A minibinder for a DUF4202 domain-containing protein

The target, a DUF4202 domain-containing protein or one domain of it: MNTPFQKASEWIDAENAQDPNIETDQNTSYPKELLYSDRMYKKLMQFEPEASEEVQIASKAQHICRWKVARESYPMDRVGYLKWREELKKFHAKTTAEILHRAEYNQTFIDRVSFLIEKKLLKKDSETQLLEDVICLVFLEYYLEPFVHKHDEEKLKNIIKKTWDKMSEKGHQEALKINYSEENLNLIKASLGL

The starting binder, 90 residues long: SREELRRELQEIGRQLLRAIREISGFDDRLMDEDDDDELWEILQSFVAAGFTPEEIRRGLRRFVRLLRRRPGATMREIKRMLRRAVRAER

Backbone model:
Amino acid sequence: MNTPFQKASEWIDAENAQDPNIETDQNTSYPKELLYSDRMYKKLMQFEPEASEEVQIASKAQHICRWKVARESYPMDRVGYLKWREELKKFHAKTTAEILHRAEYNQTFIDRVSFLIEKKLLKKDSETQLLEDVICLVFLEYYLEPFVHKHDEEKLKNIIKKTWDKMSEKGHQEALKINYSEENLNLIKASLGL
Amino acid sequence: SREELRRELQEIGRQLLRAIREISGFDDRLMDEDDDDELWEILQSFVAAGFTPEEIRRGLRRFVRLLRRRPGATMREIKRMLRRAVRAER
């Protein structure tokens, strides 16, 4: 029989495989949130091979079933946007907790994963910071390019600086190893005054 | 009433967000709270200028047609297109 980790991983993947939204990576199409989950997990294991099982699950589940909570179901405006983002984090944590219960993890483990998914104590908890570094690295490596095509330079510089400022020093060193296009590297340098 | 007007404007806002996502590919990872807030301010500005919800809806339909011809539009261009499309109703 599969370990609790193997069962939880398979069930998280099965949920995300139902994402009706599609993203193409290197000419292959994937359910969008399944692809995001895979990118998160692979980046985590590259960045910190000794990451705890809690962080490993949190990386896989960070956006679990995200398409099920539409932005449009919340009021349009800044307050509605922020409420939607807060409810998303709770939804991801709750959905993951249900899977972890079925996989027979104990409650202490489940509460820790929920804590990480909800980004609690971001500036103080080292594992919450580790997950944030991975989120930022995944953004820079895979999602910056689409973002560049959707926004003007002023917005791009602000988002890049905001992303960089969330990261630890170890995260910054890893971000510098990403193979950016010449244009995107120049944009990053300009945004950071490098 | 003011309450009914706000409900109608919020419905229009939801339709706007859906169109931007579906036509231009602005999924929730490609927008932030500032973009949402600015789009909302644009809709409110039409009410303040005396546009009815029906006029704004007609403008939104024109906007959607324009957006389909420019699916690569940036957020700044989307905001500009929205303003122009609704103003044309007057």

The site was mostly helical and rich in charge. The binder's first helix lay against target R71, E72, P75 and M76. A loop then ran past target K32, R66, W84 and F147, leading into an acidic second helix that faced target R78, Y81 and K155. The binder's fourth helix began beside target K150, H151 and D152.

Every structure and outcome here came from a prediction of the interface, and nothing was measured at the bench. Each change was made on the template, meaning the best design up to that point, and compared with it.

Design 1. We begin in the binder's second helix with E33D, shortening a glutamate that rested against target R78 and Y81. The calculation was indifferent. The aspartate kept both contacts and added a salt bridge to R78, but that brought no net gain, and the starting binder remained the template.

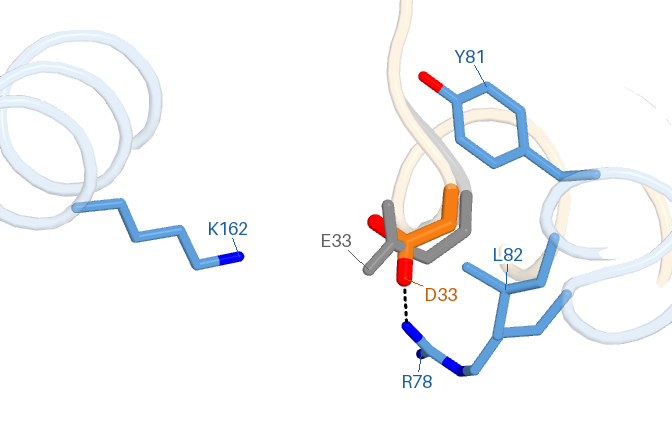
E33D beside target R78, Y81 and L82, with the old side chain gray, the new one orange and target residues blue. Each close-up shows one of several predicted models, with close polar atoms joined by dashes; only those that persist from model to model count as bonds in the text.

Design 2. L30M changed a loop leucine that lay on target P146 and F147 and hydrogen-bonded to H151 through its backbone. It ranked level with the template and was not kept. Methionine preserved all three contacts, as one might expect of a similarly hydrophobic side chain.

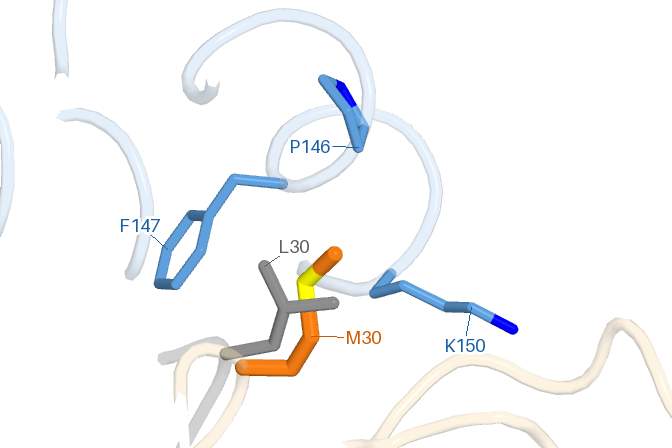
L30M with target P146, F147 and K150.

Design 3. D37E lengthened an aspartate in the second helix that touched target R78, formed a salt bridge with it and hydrogen-bonded to its backbone. Predicted binding was essentially unchanged, so the template stood. Glutamate kept the packing and hydrogen bond but lost the salt bridge, suggesting that this charge pair contributed little.

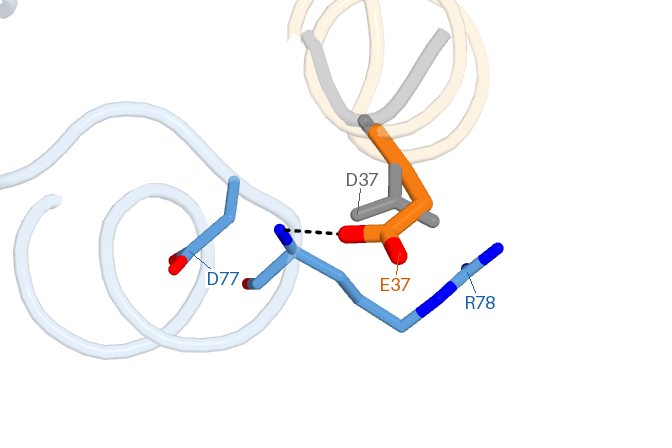
D37E with target D77 and R78.

Design 4. L30Q put a polar amide in place of the leucine on target P146 and F147. The calculation showed no preference, and leucine stayed. Glutamine gave up P146, leaned on target F147 and K150, and retained the backbone bond to H151. That bond, shared by all three residues tried here, may have mattered more than the side chain.

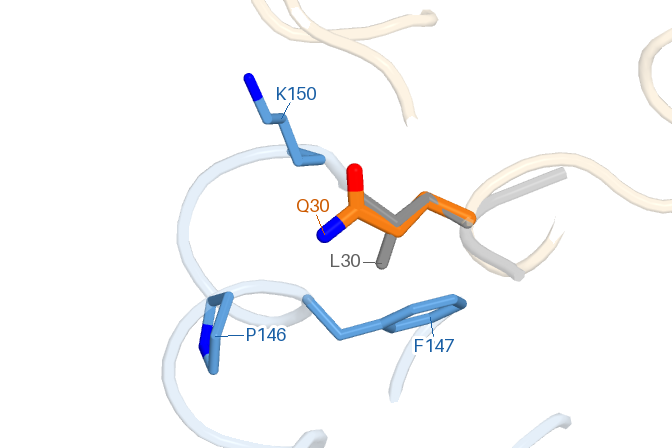
L30Q with target P146, F147 and K150.

Design 5. Next door, M31N replaced a loop methionine whose backbone hydrogen-bonded to target Y81. The ranking held steady, as did the template. Asparagine lost that bond and only grazed target Y81, F147 and H151, so the position seemed to bear little load.

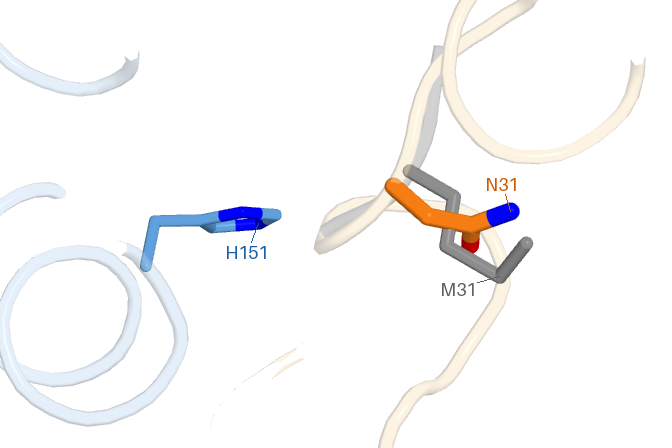
M31N with target H151.

Design 6. In the first helix, R14N replaced an arginine lying against target E72. This was neither favored nor disfavored, and was set aside. Asparagine still touched E72 and hydrogen-bonded to its backbone. The arginine had formed no salt bridge there, which may be why its charge was dispensable.

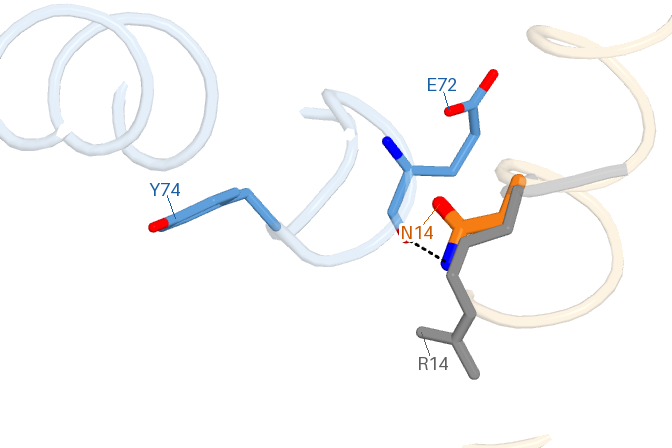
R14N with target E72 and Y74.

Design 7. R76K exchanged one positive residue for another in the fourth helix, where the arginine formed a salt bridge with target D152. The two ranked about equally, and arginine was retained. Lysine hardly reached D152, so this bridge apparently counted for little, though the nearby positive charge might still have helped.

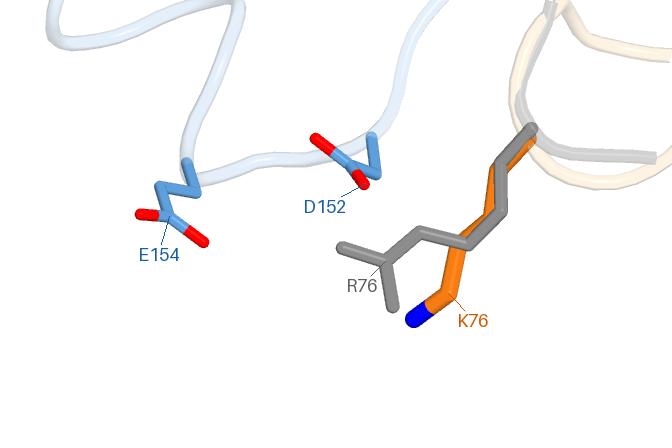
R76K with target D152 and E154.

Design 8. F26V changed a loop phenylalanine that rested on target K150 and H151. It was predicted to weaken binding and was dropped. Valine reached only K150, and a small, branched side chain may have supported the loop less well than the ring. The lost H151 contact was not a full explanation, since it also vanished without penalty in both designs at position 30.

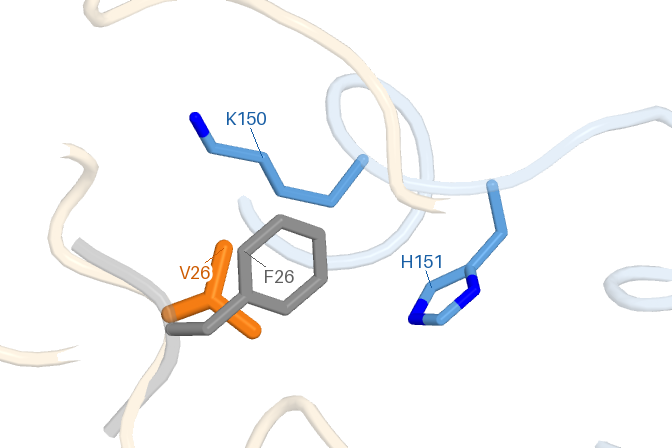
F26V with target K150 and H151.

Design 9. D28M replaced a loop aspartate that lay against target R66 and W84 and formed a salt bridge with R66. The calculation disfavored it, leaving the template as it was. Methionine still touched W84 but traded R66 for a contact with target R71. Hydrophobic contact probably could not replace a negative charge in this arginine-lined spot.

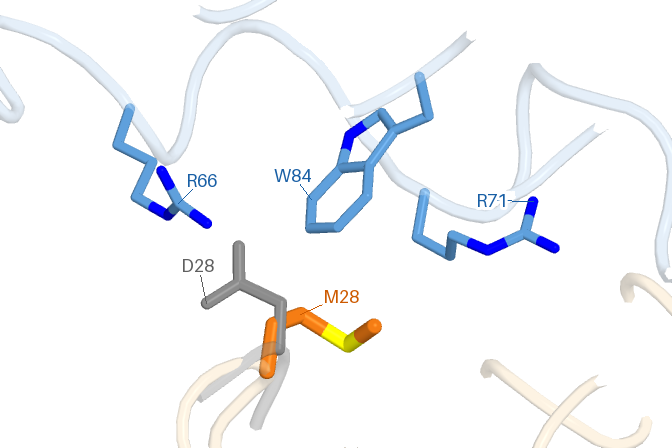
D28M with target R66, R71 and W84.

Design 10. D37A cut back to a methyl group the aspartate that had its salt bridge and hydrogen bond with target R78. This design ranked better and became the template. Alanine simply rested against R78, while binder E33 took up a salt bridge with that arginine and a backbone hydrogen bond to target Y81. Binder W40 also gained a bond to the backbone of target M76. Since glutamate at 37 had made no difference, removing the acid may have eased repulsion from target D77 and the binder's neighboring acids, letting the helix settle.

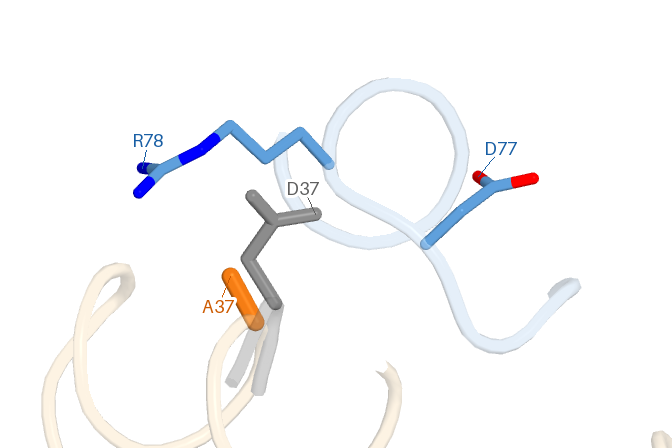
D37A with target D77 and R78.

Design 11. On the template carrying A37, M31I changed a methionine that now only brushed target Y81. Predicted binding stayed about the same, and the change was not carried forward. Isoleucine made just as little contact, agreeing with the earlier asparagine that this side chain was probably peripheral.

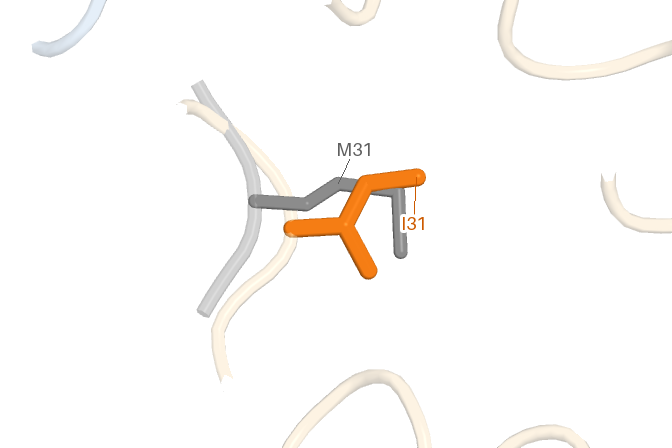
M31I, with no target residue close enough to be drawn.

Design 12. L17Y placed an aromatic ring in the first helix, where the template's leucine touched only target M76. It was predicted to strengthen binding, and the new template carried L17Y + D37A. Tyrosine spanned target R71, E72 and M76. Elsewhere, binder R14 reached M76 and binder R29 gained a salt bridge with target E23. The broad ring with its polar tip likely suited a patch that mixed methionine with charged side chains.

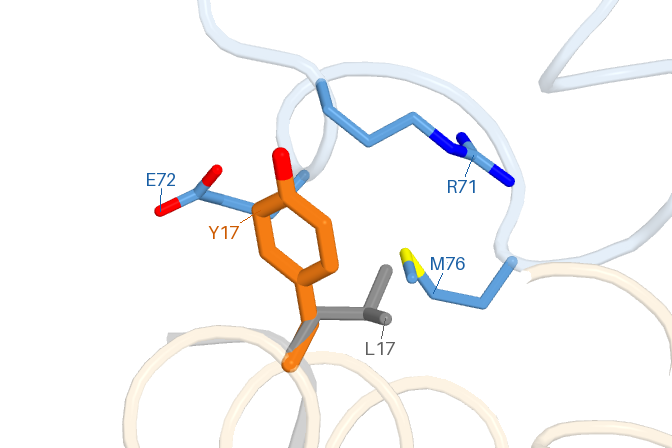
L17Y with target R71, E72 and M76.

Design 13. I78V trimmed an isoleucine in the binder's fourth helix that had no lasting contact with the target. The ranking did not shift appreciably, so isoleucine stayed. Valine made no lasting contact either, and the helix seemed to tolerate losing a methyl group.

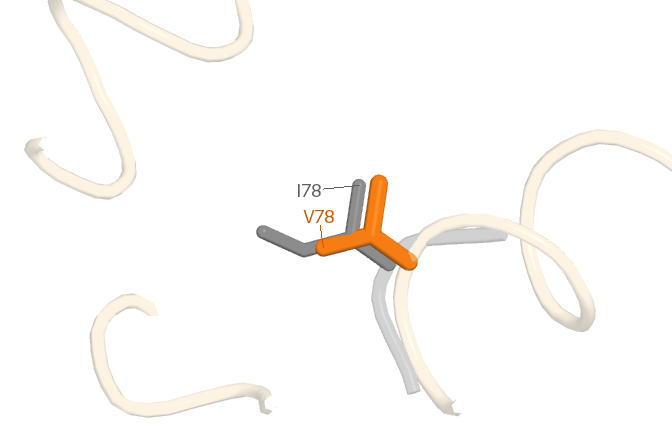
I78V, with no target residue close enough to be drawn.

Design 14. R6Y changed an arginine early in the first helix that had no consistent partner on the target. The result was a tie, and the template was kept. Tyrosine just skimmed target P75 and D77, probably too far out on the rim for its ring to contribute.

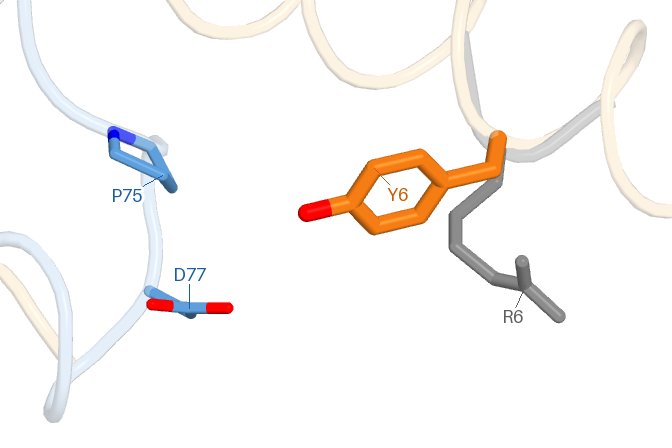
R6Y with target P75 and D77.

Design 15. W40F put a smaller ring in the second helix, where tryptophan lay over target M76 and D77. The calculation rated the two alike, and tryptophan remained. Phenylalanine covered the same residues, so a single ring appeared to be enough.

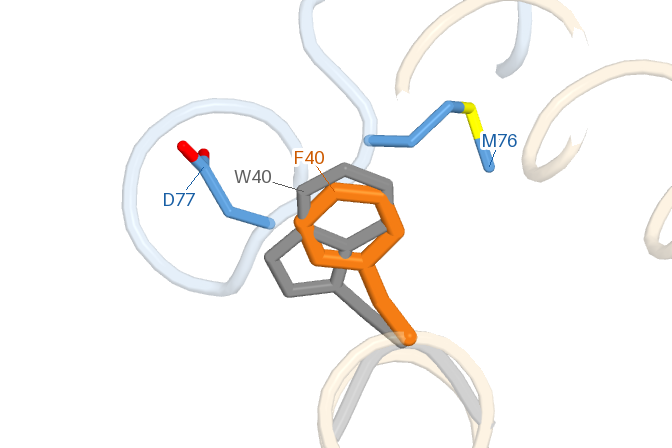
W40F with target M76 and D77.

Design 16. P71D replaced a proline in the loop before the fourth helix, which made glancing contact with target K150. No real change in binding was predicted, and it was not adopted. Aspartate formed no stable contact, so the opposite charge on K150 apparently went unused.

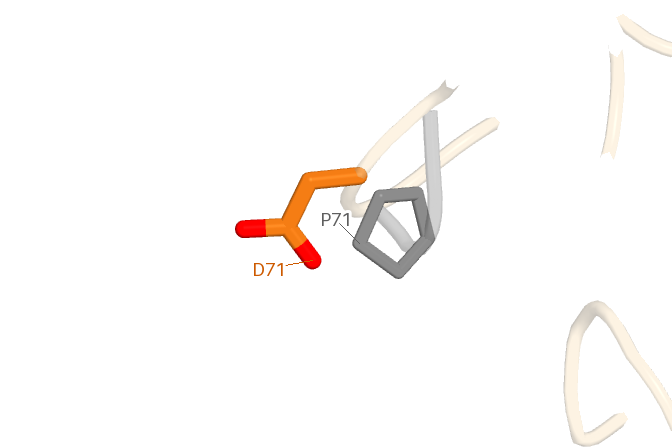
P71D, with no target residue close enough to be drawn.

Design 17. R21F replaced an arginine in the first helix that formed a salt bridge with target E72. It ranked far worse and was discarded. Phenylalanine scarcely met E72, while binder R14 lost its contact with target M76 and binder E33 its backbone bond to target Y81. Losing the charge pair was the likely cause, although a poorly accommodated ring could also have contributed.

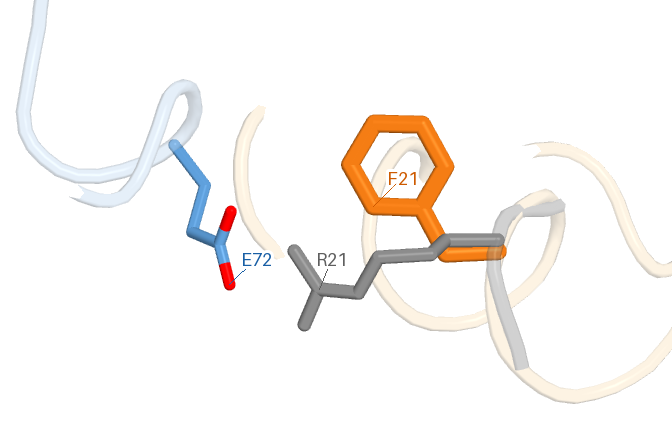
R21F with target E72.

The best design overall was design 12, carrying L17Y + D37A. It ranked better than the start, and its interface was predicted with confidence.

The final sequence: SREELRRELQEIGRQLYRAIREISGFDDRLMDEDDDAELWEILQSFVAAGFTPEEIRRGLRRFVRLLRRRPGATMREIKRMLRRAVRAER

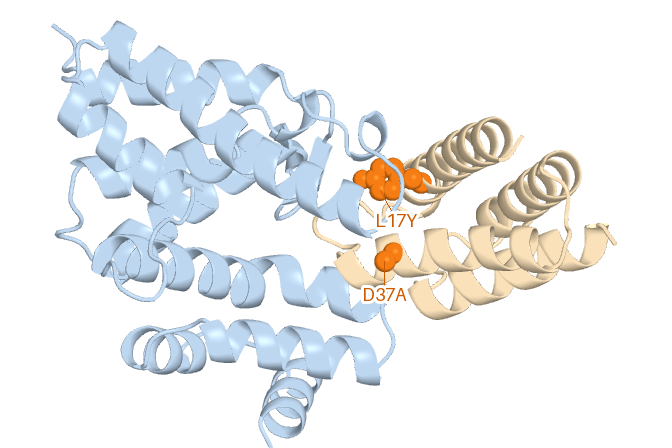
The whole final complex, with the target pale blue, the binder pale orange and the side chains that differ from the start as orange spheres.

So what did this target want from a binder? The predictions favored two charge pairs in particular: arginine at binder position 21 against target E72, and aspartate at 28 against target R66. They also favored tyrosine over leucine at 17, across target R71, E72 and M76, and phenylalanine over valine at 26, beside target K150 and H151. At 37, next to target D77 and R78, small, neutral alanine was preferred to an acid.

Other positions allowed more freedom. Either aromatic ring served at 40, either acid at 33 and either basic residue at 76, while position 30 kept its backbone bond to target H151 with each side chain tried. The changes at 6, 14, 31, 71 and 78 made little difference. Binder D27, D32, D34, D35 and D36 all paired with positive target residues in the model, but their importance was never tested.

The changes to avoid, by these predictions, were putting a hydrophobic residue in place of the charge at 21 or 28, and shrinking the ring at 26. A salt bridge alone was a poor guide to a residue's value: the one at 21 appeared central, whereas the design ranked better once the acid at 37 was gone.